User: A phenylalanine on a strand, its ring exposed among charged neighbors, is the oddest feature of this site. It belongs to the lipid/polyisoprenoid-binding YceI-like domain-containing protein from Shimia, and the binder is a nanobody. Both chains are numbered straight through from their first residue.

Target sequence: MKKWIVAALFLSFVLPVNAQESGALTGEFDGTAVSFELMPSQTDHRGNPDFGSVSMAFKMDIEGSDLKIFFIGFNLMGGKAETPEARMSITRVDSFVARPDETFSVVVQEASKQDDLLFLKGTISLNADFSNDFGRTLDASRSHAFEGAFEAKVGGL

Starting nanobody: DVQLVESGGGLVQPGGSLRLSCAASGRTFDIGATGWFRQAPGKEREFVVAINRDGSTYDAVSLEGRFTISRDNAKNTVYLQINSLRPEDTAVYYCASGFDPGGFFLKFSIFYAYWGQGTLVTVSS

That phenylalanine is the target's Phe71. Around it lie strand residues such as Arg46, Ser55, Phe74, Glu85 and Arg87, and loop residues such as Gln42, Arg92 and Phe134. How are edits judged?

Advisor: Nothing here has been measured in a laboratory: the structures are computed, and each effect is called from how good the modelled interface looks. Each design is compared with the incumbent, the best so far.

User: The starting nanobody is the first incumbent. What does Phe104Ile/Ala113Gly do, with both edits in CDR3?

Advisor: It scores below the incumbent, which stays. Neither design has a trustworthy modelled pose, so contacts can't explain the loss. One inference is that isoleucine, lacking an aromatic ring, is a poorer surface residue here than phenylalanine, but the glycine edit could share the blame.

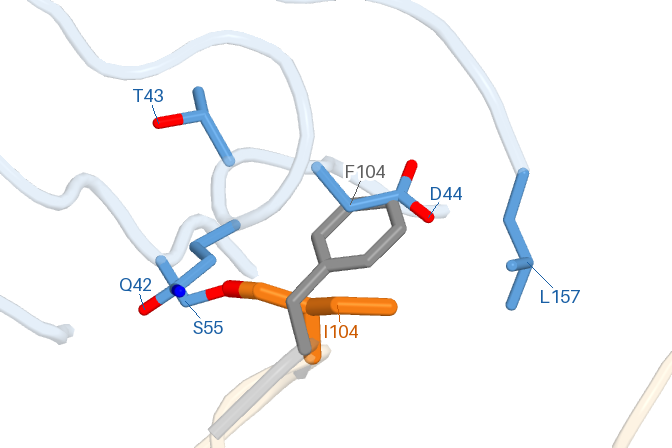
Phe104Ile in orange over the old side chain in gray, with the target's Gln42, Thr43, Asp44, Ser55 and Leu157 in blue. Each close-up shows one of several predicted models, with close polar atoms joined by dashes; some don't hold up in repeat predictions, and the text doesn't count them.

User: And Phe104Met alone, on the same starting design?

Advisor: Predicted binding is reduced again, and the start remains the incumbent. This time the change is isolated to position 104. Methionine is long and greasy but not aromatic, which may be what matters; with no reliable pose before or after, that stays a guess.

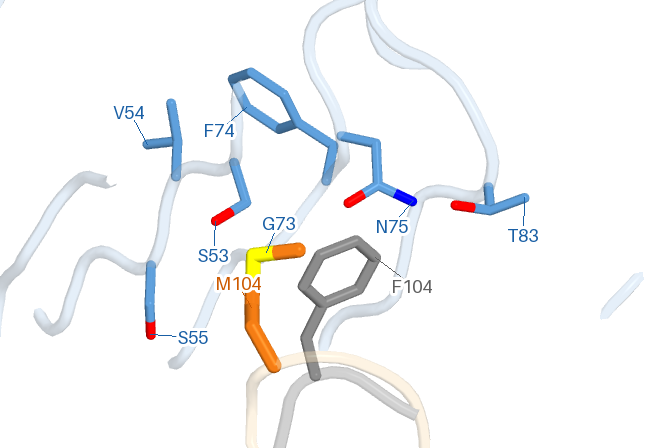
Phe104Met near the target's Ser53, Val54, Ser55, Gly73, Phe74, Asn75 and Thr83.

User: What about its CDR3 neighbor, in the design Phe105Leu?

Advisor: The model gives a predicted loss, so the incumbent holds. Leucine keeps the greasy character but gives up the flat ring, a plausible cost. Once more, neither pose is firm enough to show which contacts change.

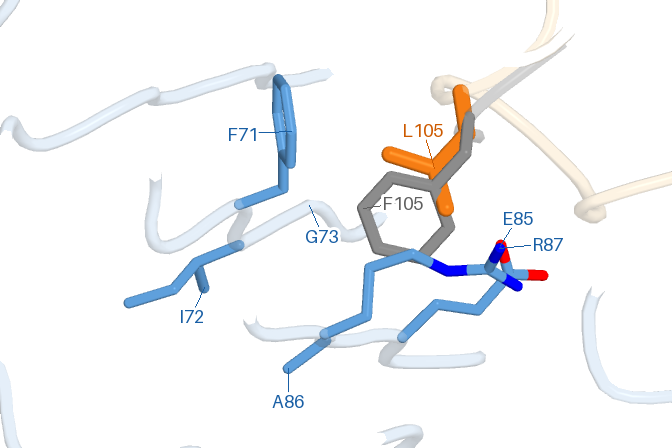
Phe105Leu near the target's Phe71, Ile72, Gly73, Glu85, Ala86 and Arg87.

User: Now Arg53Tyr/Phe99Tyr, one edit in CDR2 and one in CDR3, still on the start?

Advisor: This design scores above the start and becomes the incumbent. Tyr99 now rests against the target's Phe134, while Tyr53 has no lasting contact with the target. Tyrosine may suit position 99 because it pairs an aromatic face with a polar edge, but the edits came together, so neither earns sole credit.

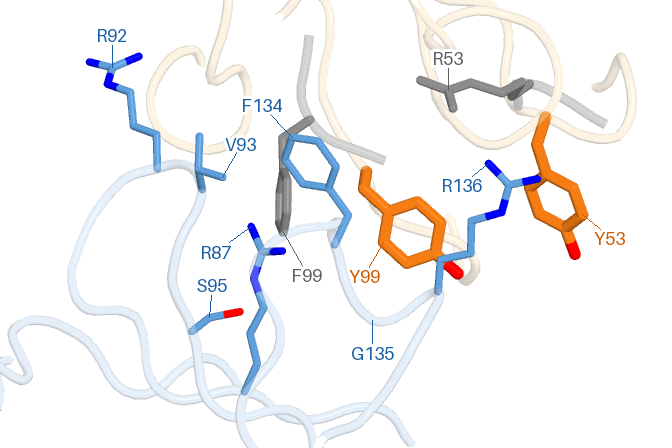
Phe99Tyr and Arg53Tyr, with the target's Arg87, Arg92, Val93, Ser95, Phe134, Gly135 and Arg136.

User: On that new incumbent, what follows from Tyr99Phe/Phe104Leu/Tyr112Phe, all in CDR3?

Advisor: Predicted affinity decreases by a large margin, and the edits are dropped. In the incumbent, Tyr99 meets Phe134, Phe104 lies against Ser53, Gly73, Phe74, Asn75 and Glu85, and the backbones of Phe104 and Tyr112 hydrogen-bond to Ser55 and Arg92. The triple variant has no dependable pose. Losing the ring at 104 is a likely contributor, though the three effects can't be separated.

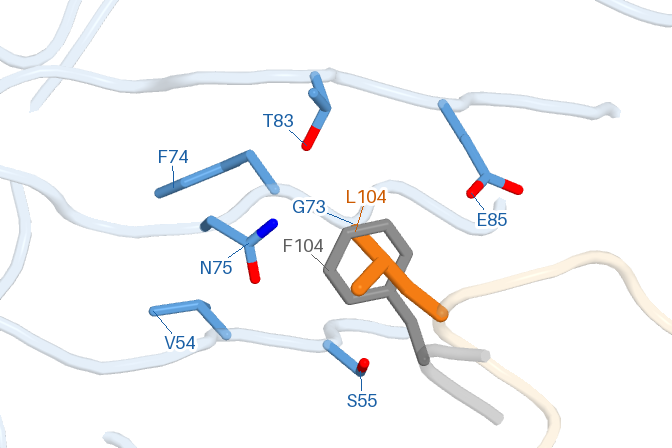
Phe104Leu with the target's Val54, Ser55, Gly73, Phe74, Asn75, Thr83 and Glu85.

User: Would Phe104Pro, by itself, fare differently?

Advisor: By the model, it is far less likely to bind than the incumbent, which stays. The broad contact made by Phe104 is no longer confidently placed. Proline is smaller and has no aromatic ring, so it probably can't fill the same space.

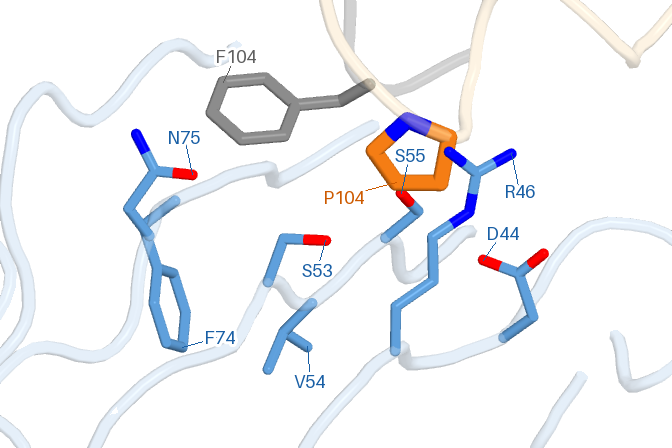
Phe104Pro laid onto the earlier pose, with the target's Asp44, Arg46, Ser53, Val54, Ser55, Phe74 and Asn75.

User: Same incumbent, then: Phe105Leu/Ala113Gly?

Advisor: A large predicted loss; neither edit is kept. Phe105 had covered the target's Ser55, Met56, Phe71, Ile72 and Gly73, and Ala113 had touched Arg92 and Phe134. Neither replacement has a confident position. Leucine's missing ring may weaken the contact with Phe71, but glycine's loss of a side chain may matter too.

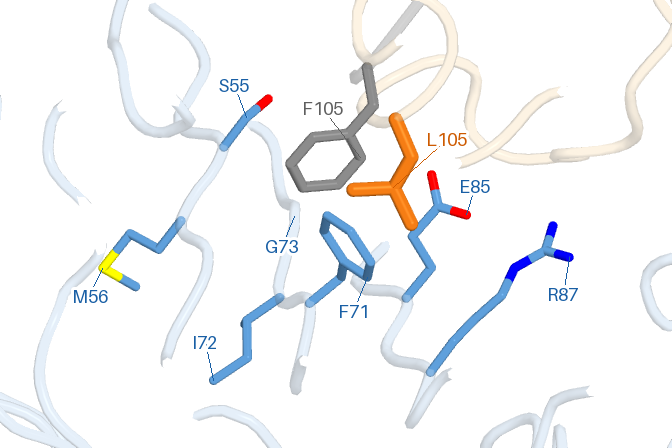
Phe105Leu with the target's Ser55, Met56, Phe71, Ile72, Gly73, Glu85 and Arg87.

User: What of Arg27Tyr/Tyr99Asp/Phe108Leu, with the first edit in CDR1 and the others in CDR3?

Advisor: It ranks below the incumbent and is set aside. Arg27 only grazes the target's Asn132 and Asp133, whereas Tyr99 sits on Phe134 and Phe108 on Gln42. The variant's pose is unreliable. Putting a charged aspartate where an aromatic residue met Phe134 is a plausible weakness, but not an isolated one.

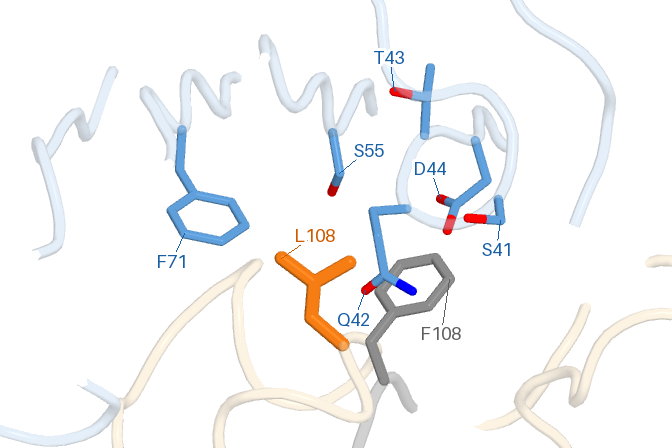
Phe108Leu with the target's Ser41, Gln42, Thr43, Asp44, Ser55 and Phe71.

User: Proline at 104 returns with company: Pro101Leu/Gly103Asp/Phe104Pro. Any different?

Advisor: Yes, predicted binding is improved, and this trio becomes the incumbent. The pose shifts. Pro104 touches Gly73 and Phe74 and keeps the backbone hydrogen bond to Ser55, Leu101 lightly meets Glu85 and Arg87, and Asp103 grazes Asn75. Elsewhere, Asp59 gains a salt bridge with Arg46, Tyr58 reaches Ser53 and Leu157, and Asp100 no longer sits near the like-charged Glu85. Easing that repulsion may help. Since proline alone lost, the gain belongs to the combination.

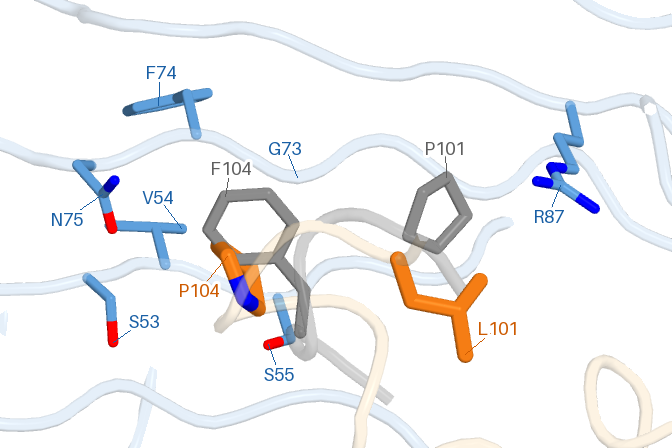
Phe104Pro and Pro101Leu with the target's Ser53, Val54, Ser55, Gly73, Phe74, Asn75 and Arg87.

User: From here, how does Pro104Ile/Phe105Asn score?

Advisor: Far below the incumbent, so Pro104 and Phe105 stay. Phe105 had spread over Phe71, Ile72, Gly73, Glu85, Ala86 and Arg87; in the variant, neither edited residue is placed with confidence. Small, polar asparagine is probably a poor substitute for a ring beside Phe71, though isoleucine may add to the damage.

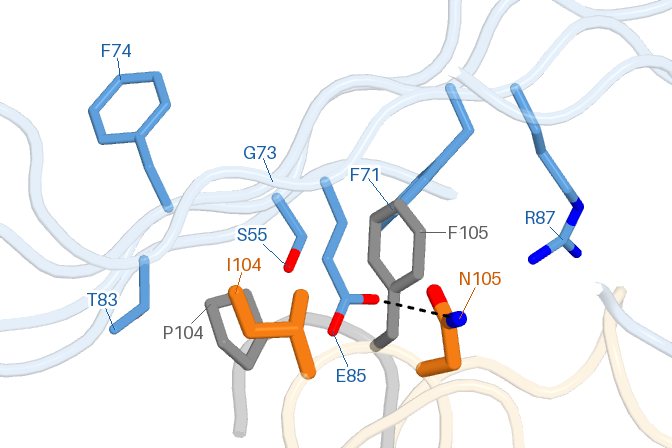
Pro104Ile and Phe105Asn with the target's Ser55, Phe71, Gly73, Phe74, Thr83, Glu85 and Arg87.

User: And Pro104Tyr alone?

Advisor: Predicted affinity increases, making this the incumbent. The backbone hydrogen bond to Ser55 survives, and contact widens from Gly73 and Phe74 to include Asn75 and Glu85. Tyr104's side chain also hydrogen-bonds to the backbones of Thr83 and Glu85 and to Glu85's side chain. Some contacts disappear, including Tyr58's hydrogen bond to Ser53. A ring that also offers a polar group is the likely advantage, and here the edit stands alone.

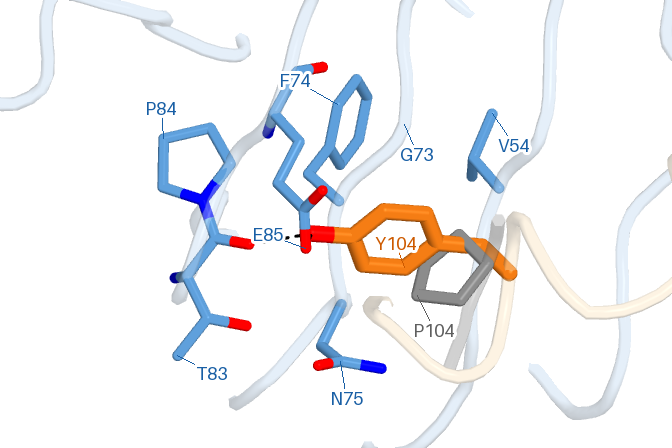
Pro104Tyr with the target's Val54, Gly73, Phe74, Asn75, Thr83, Pro84 and Glu85.

User: Glu85 is acidic. Does Tyr99Met/Gly102Arg exploit that?

Advisor: Arg102 does form a salt bridge with Glu85, yet the design scores far below the incumbent and is rejected. Gly102's backbone hydrogen bond to Glu85 goes, as does Tyr104's bond to that side chain. Met99 keeps contact with Arg136 but loses Phe134. The new charge pair perhaps doesn't repay those losses; which edit costs more is unknown.

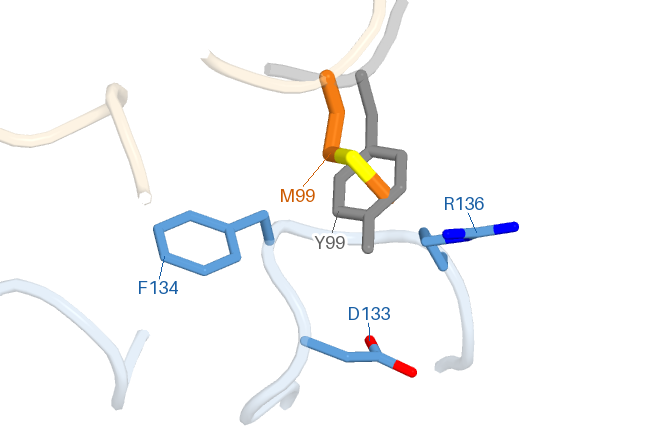
Tyr99Met with the target's Asp133, Phe134 and Arg136.

User: Next, Tyr99Gln/Phe108Leu/Phe111Leu, all in CDR3?

Advisor: The model predicts a large loss, and the incumbent stands. Tyr99 had met Phe134 and Arg136, Phe108 had met Gln42 and Phe71, and Phe111 had met Phe71 and Arg87. None of the replacements is confidently placed. Removing three aromatic rings at once plausibly strips away much of the contact, without showing which ring matters most.

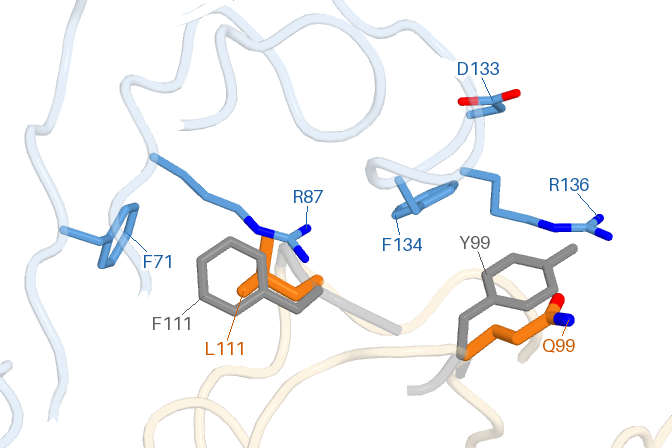
Tyr99Gln and Phe111Leu laid onto the earlier pose, with the target's Phe71, Arg87, Asp133, Phe134 and Arg136.

User: How about Asp59Ser in CDR2, joined by Leu101Asn and Ala113Ile in CDR3?

Advisor: It is much less likely to bind, by the model, and isn't carried forward. Asp59 had paired with Arg46 through a salt bridge and a backbone hydrogen bond, Leu101 had lightly touched Glu85 and Arg87, and Ala113 had met Phe134. The variant lacks a confident pose. Serine can't supply aspartate's negative charge, a likely but unisolated cost.

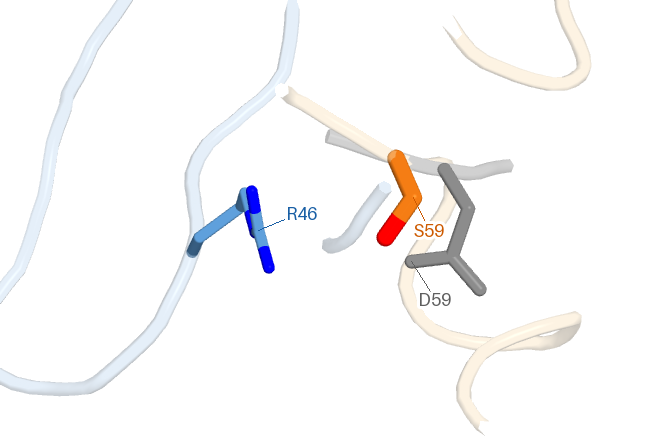
Asp59Ser beside the target's Arg46.

User: Tyr58Lys/Phe108Tyr, then, in CDR2 and CDR3?

Advisor: Predicted binding is essentially unchanged, so the incumbent stays. Lys58 still touches Arg46 and Leu157. Tyr108 keeps Gln42 and Phe71, adds Ser55, and hydrogen-bonds to Gln42's backbone, while Tyr104's backbone bond to Ser55 is lost. Gains and losses may simply offset each other.

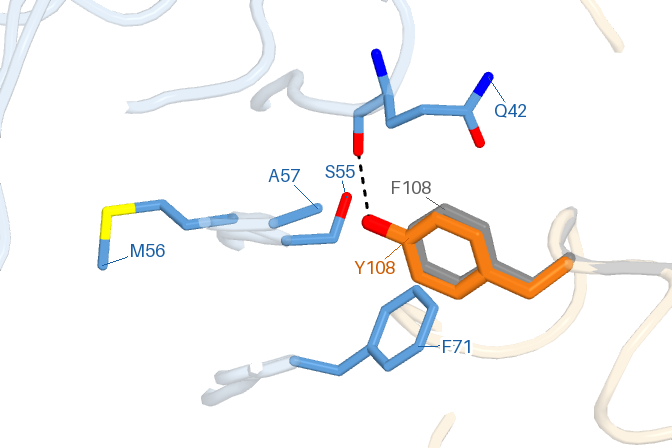
Phe108Tyr with the target's Gln42, Ser55, Met56, Ala57 and Phe71.

User: And Tyr58Ser/Leu101Val/Phe111Leu on that same incumbent?

Advisor: Predicted affinity drops sharply, and the edits are discarded. Ser58 barely reaches Arg46 and misses Leu157, Leu111 keeps Phe71 but not Arg87, and Val101 moves to Phe134. Tyr104 also loses its hydrogen bonds to Glu85. Smaller side chains at 58 and 111 probably cover less of the target, though the edits can't be ranked.

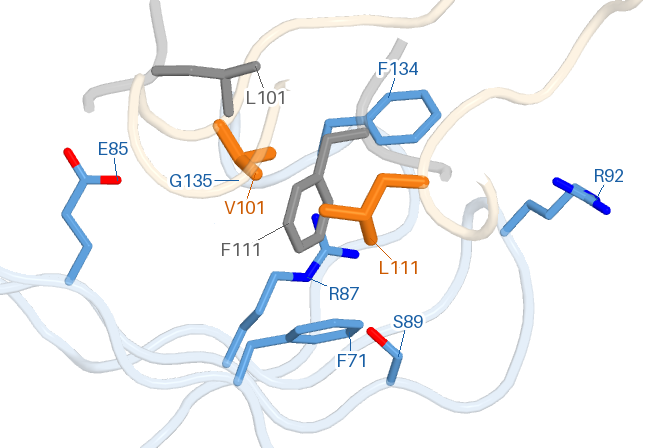
Phe111Leu and Leu101Val with the target's Phe71, Glu85, Arg87, Ser89, Arg92, Phe134 and Gly135.

User: Which design finishes on top?

Advisor: The one completed by Pro104Tyr. It carries Arg53Tyr, Phe99Tyr, Pro101Leu, Gly103Asp and Phe104Tyr relative to the start, and scores far above it, with a confident predicted interface.

Final nanobody: DVQLVESGGGLVQPGGSLRLSCAASGRTFDIGATGWFRQAPGKEREFVVAINYDGSTYDAVSLEGRFTISRDNAKNTVYLQINSLRPEDTAVYYCASGYDLGDYFLKFSIFYAYWGQGTLVTVSS

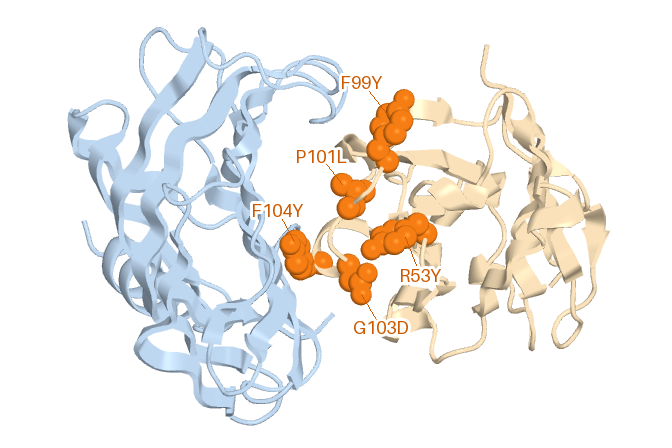
The whole final complex, with the target pale blue, the nanobody pale orange, and side chains that differ from the start shown as orange spheres.

User: So what does this target want from a binder?

Advisor: The predictions favor an aromatic CDR3. Phe105, Phe108 and Phe111 gather around the target's Phe71. Leucine at 105 loses even alone; at 108 and 111 it appears only in losing combinations, while tyrosine at 108 looks tolerable.

At 104, tyrosine is favored for joining ring contact with hydrogen bonds around Thr83 and Glu85. Proline there loses alone and gains only with Leu101 and Asp103. At 99, tyrosine suits Phe134 and Arg136; phenylalanine, aspartate, methionine and glutamine all do worse, though always alongside other edits.

Around that core, the model favors an acid at 59 to pair with Arg46, and a side chain at 58 long enough to reach Arg46 and Leu157. Lys107, never varied, pairs with Asp44. Gly102 and small Ala113 look best left alone, with the caution that their replacements were never tested singly. The things to avoid are trading CDR3 rings for aliphatic or small polar side chains, and assuming that a new salt bridge to Glu85 will make up for contacts lost elsewhere.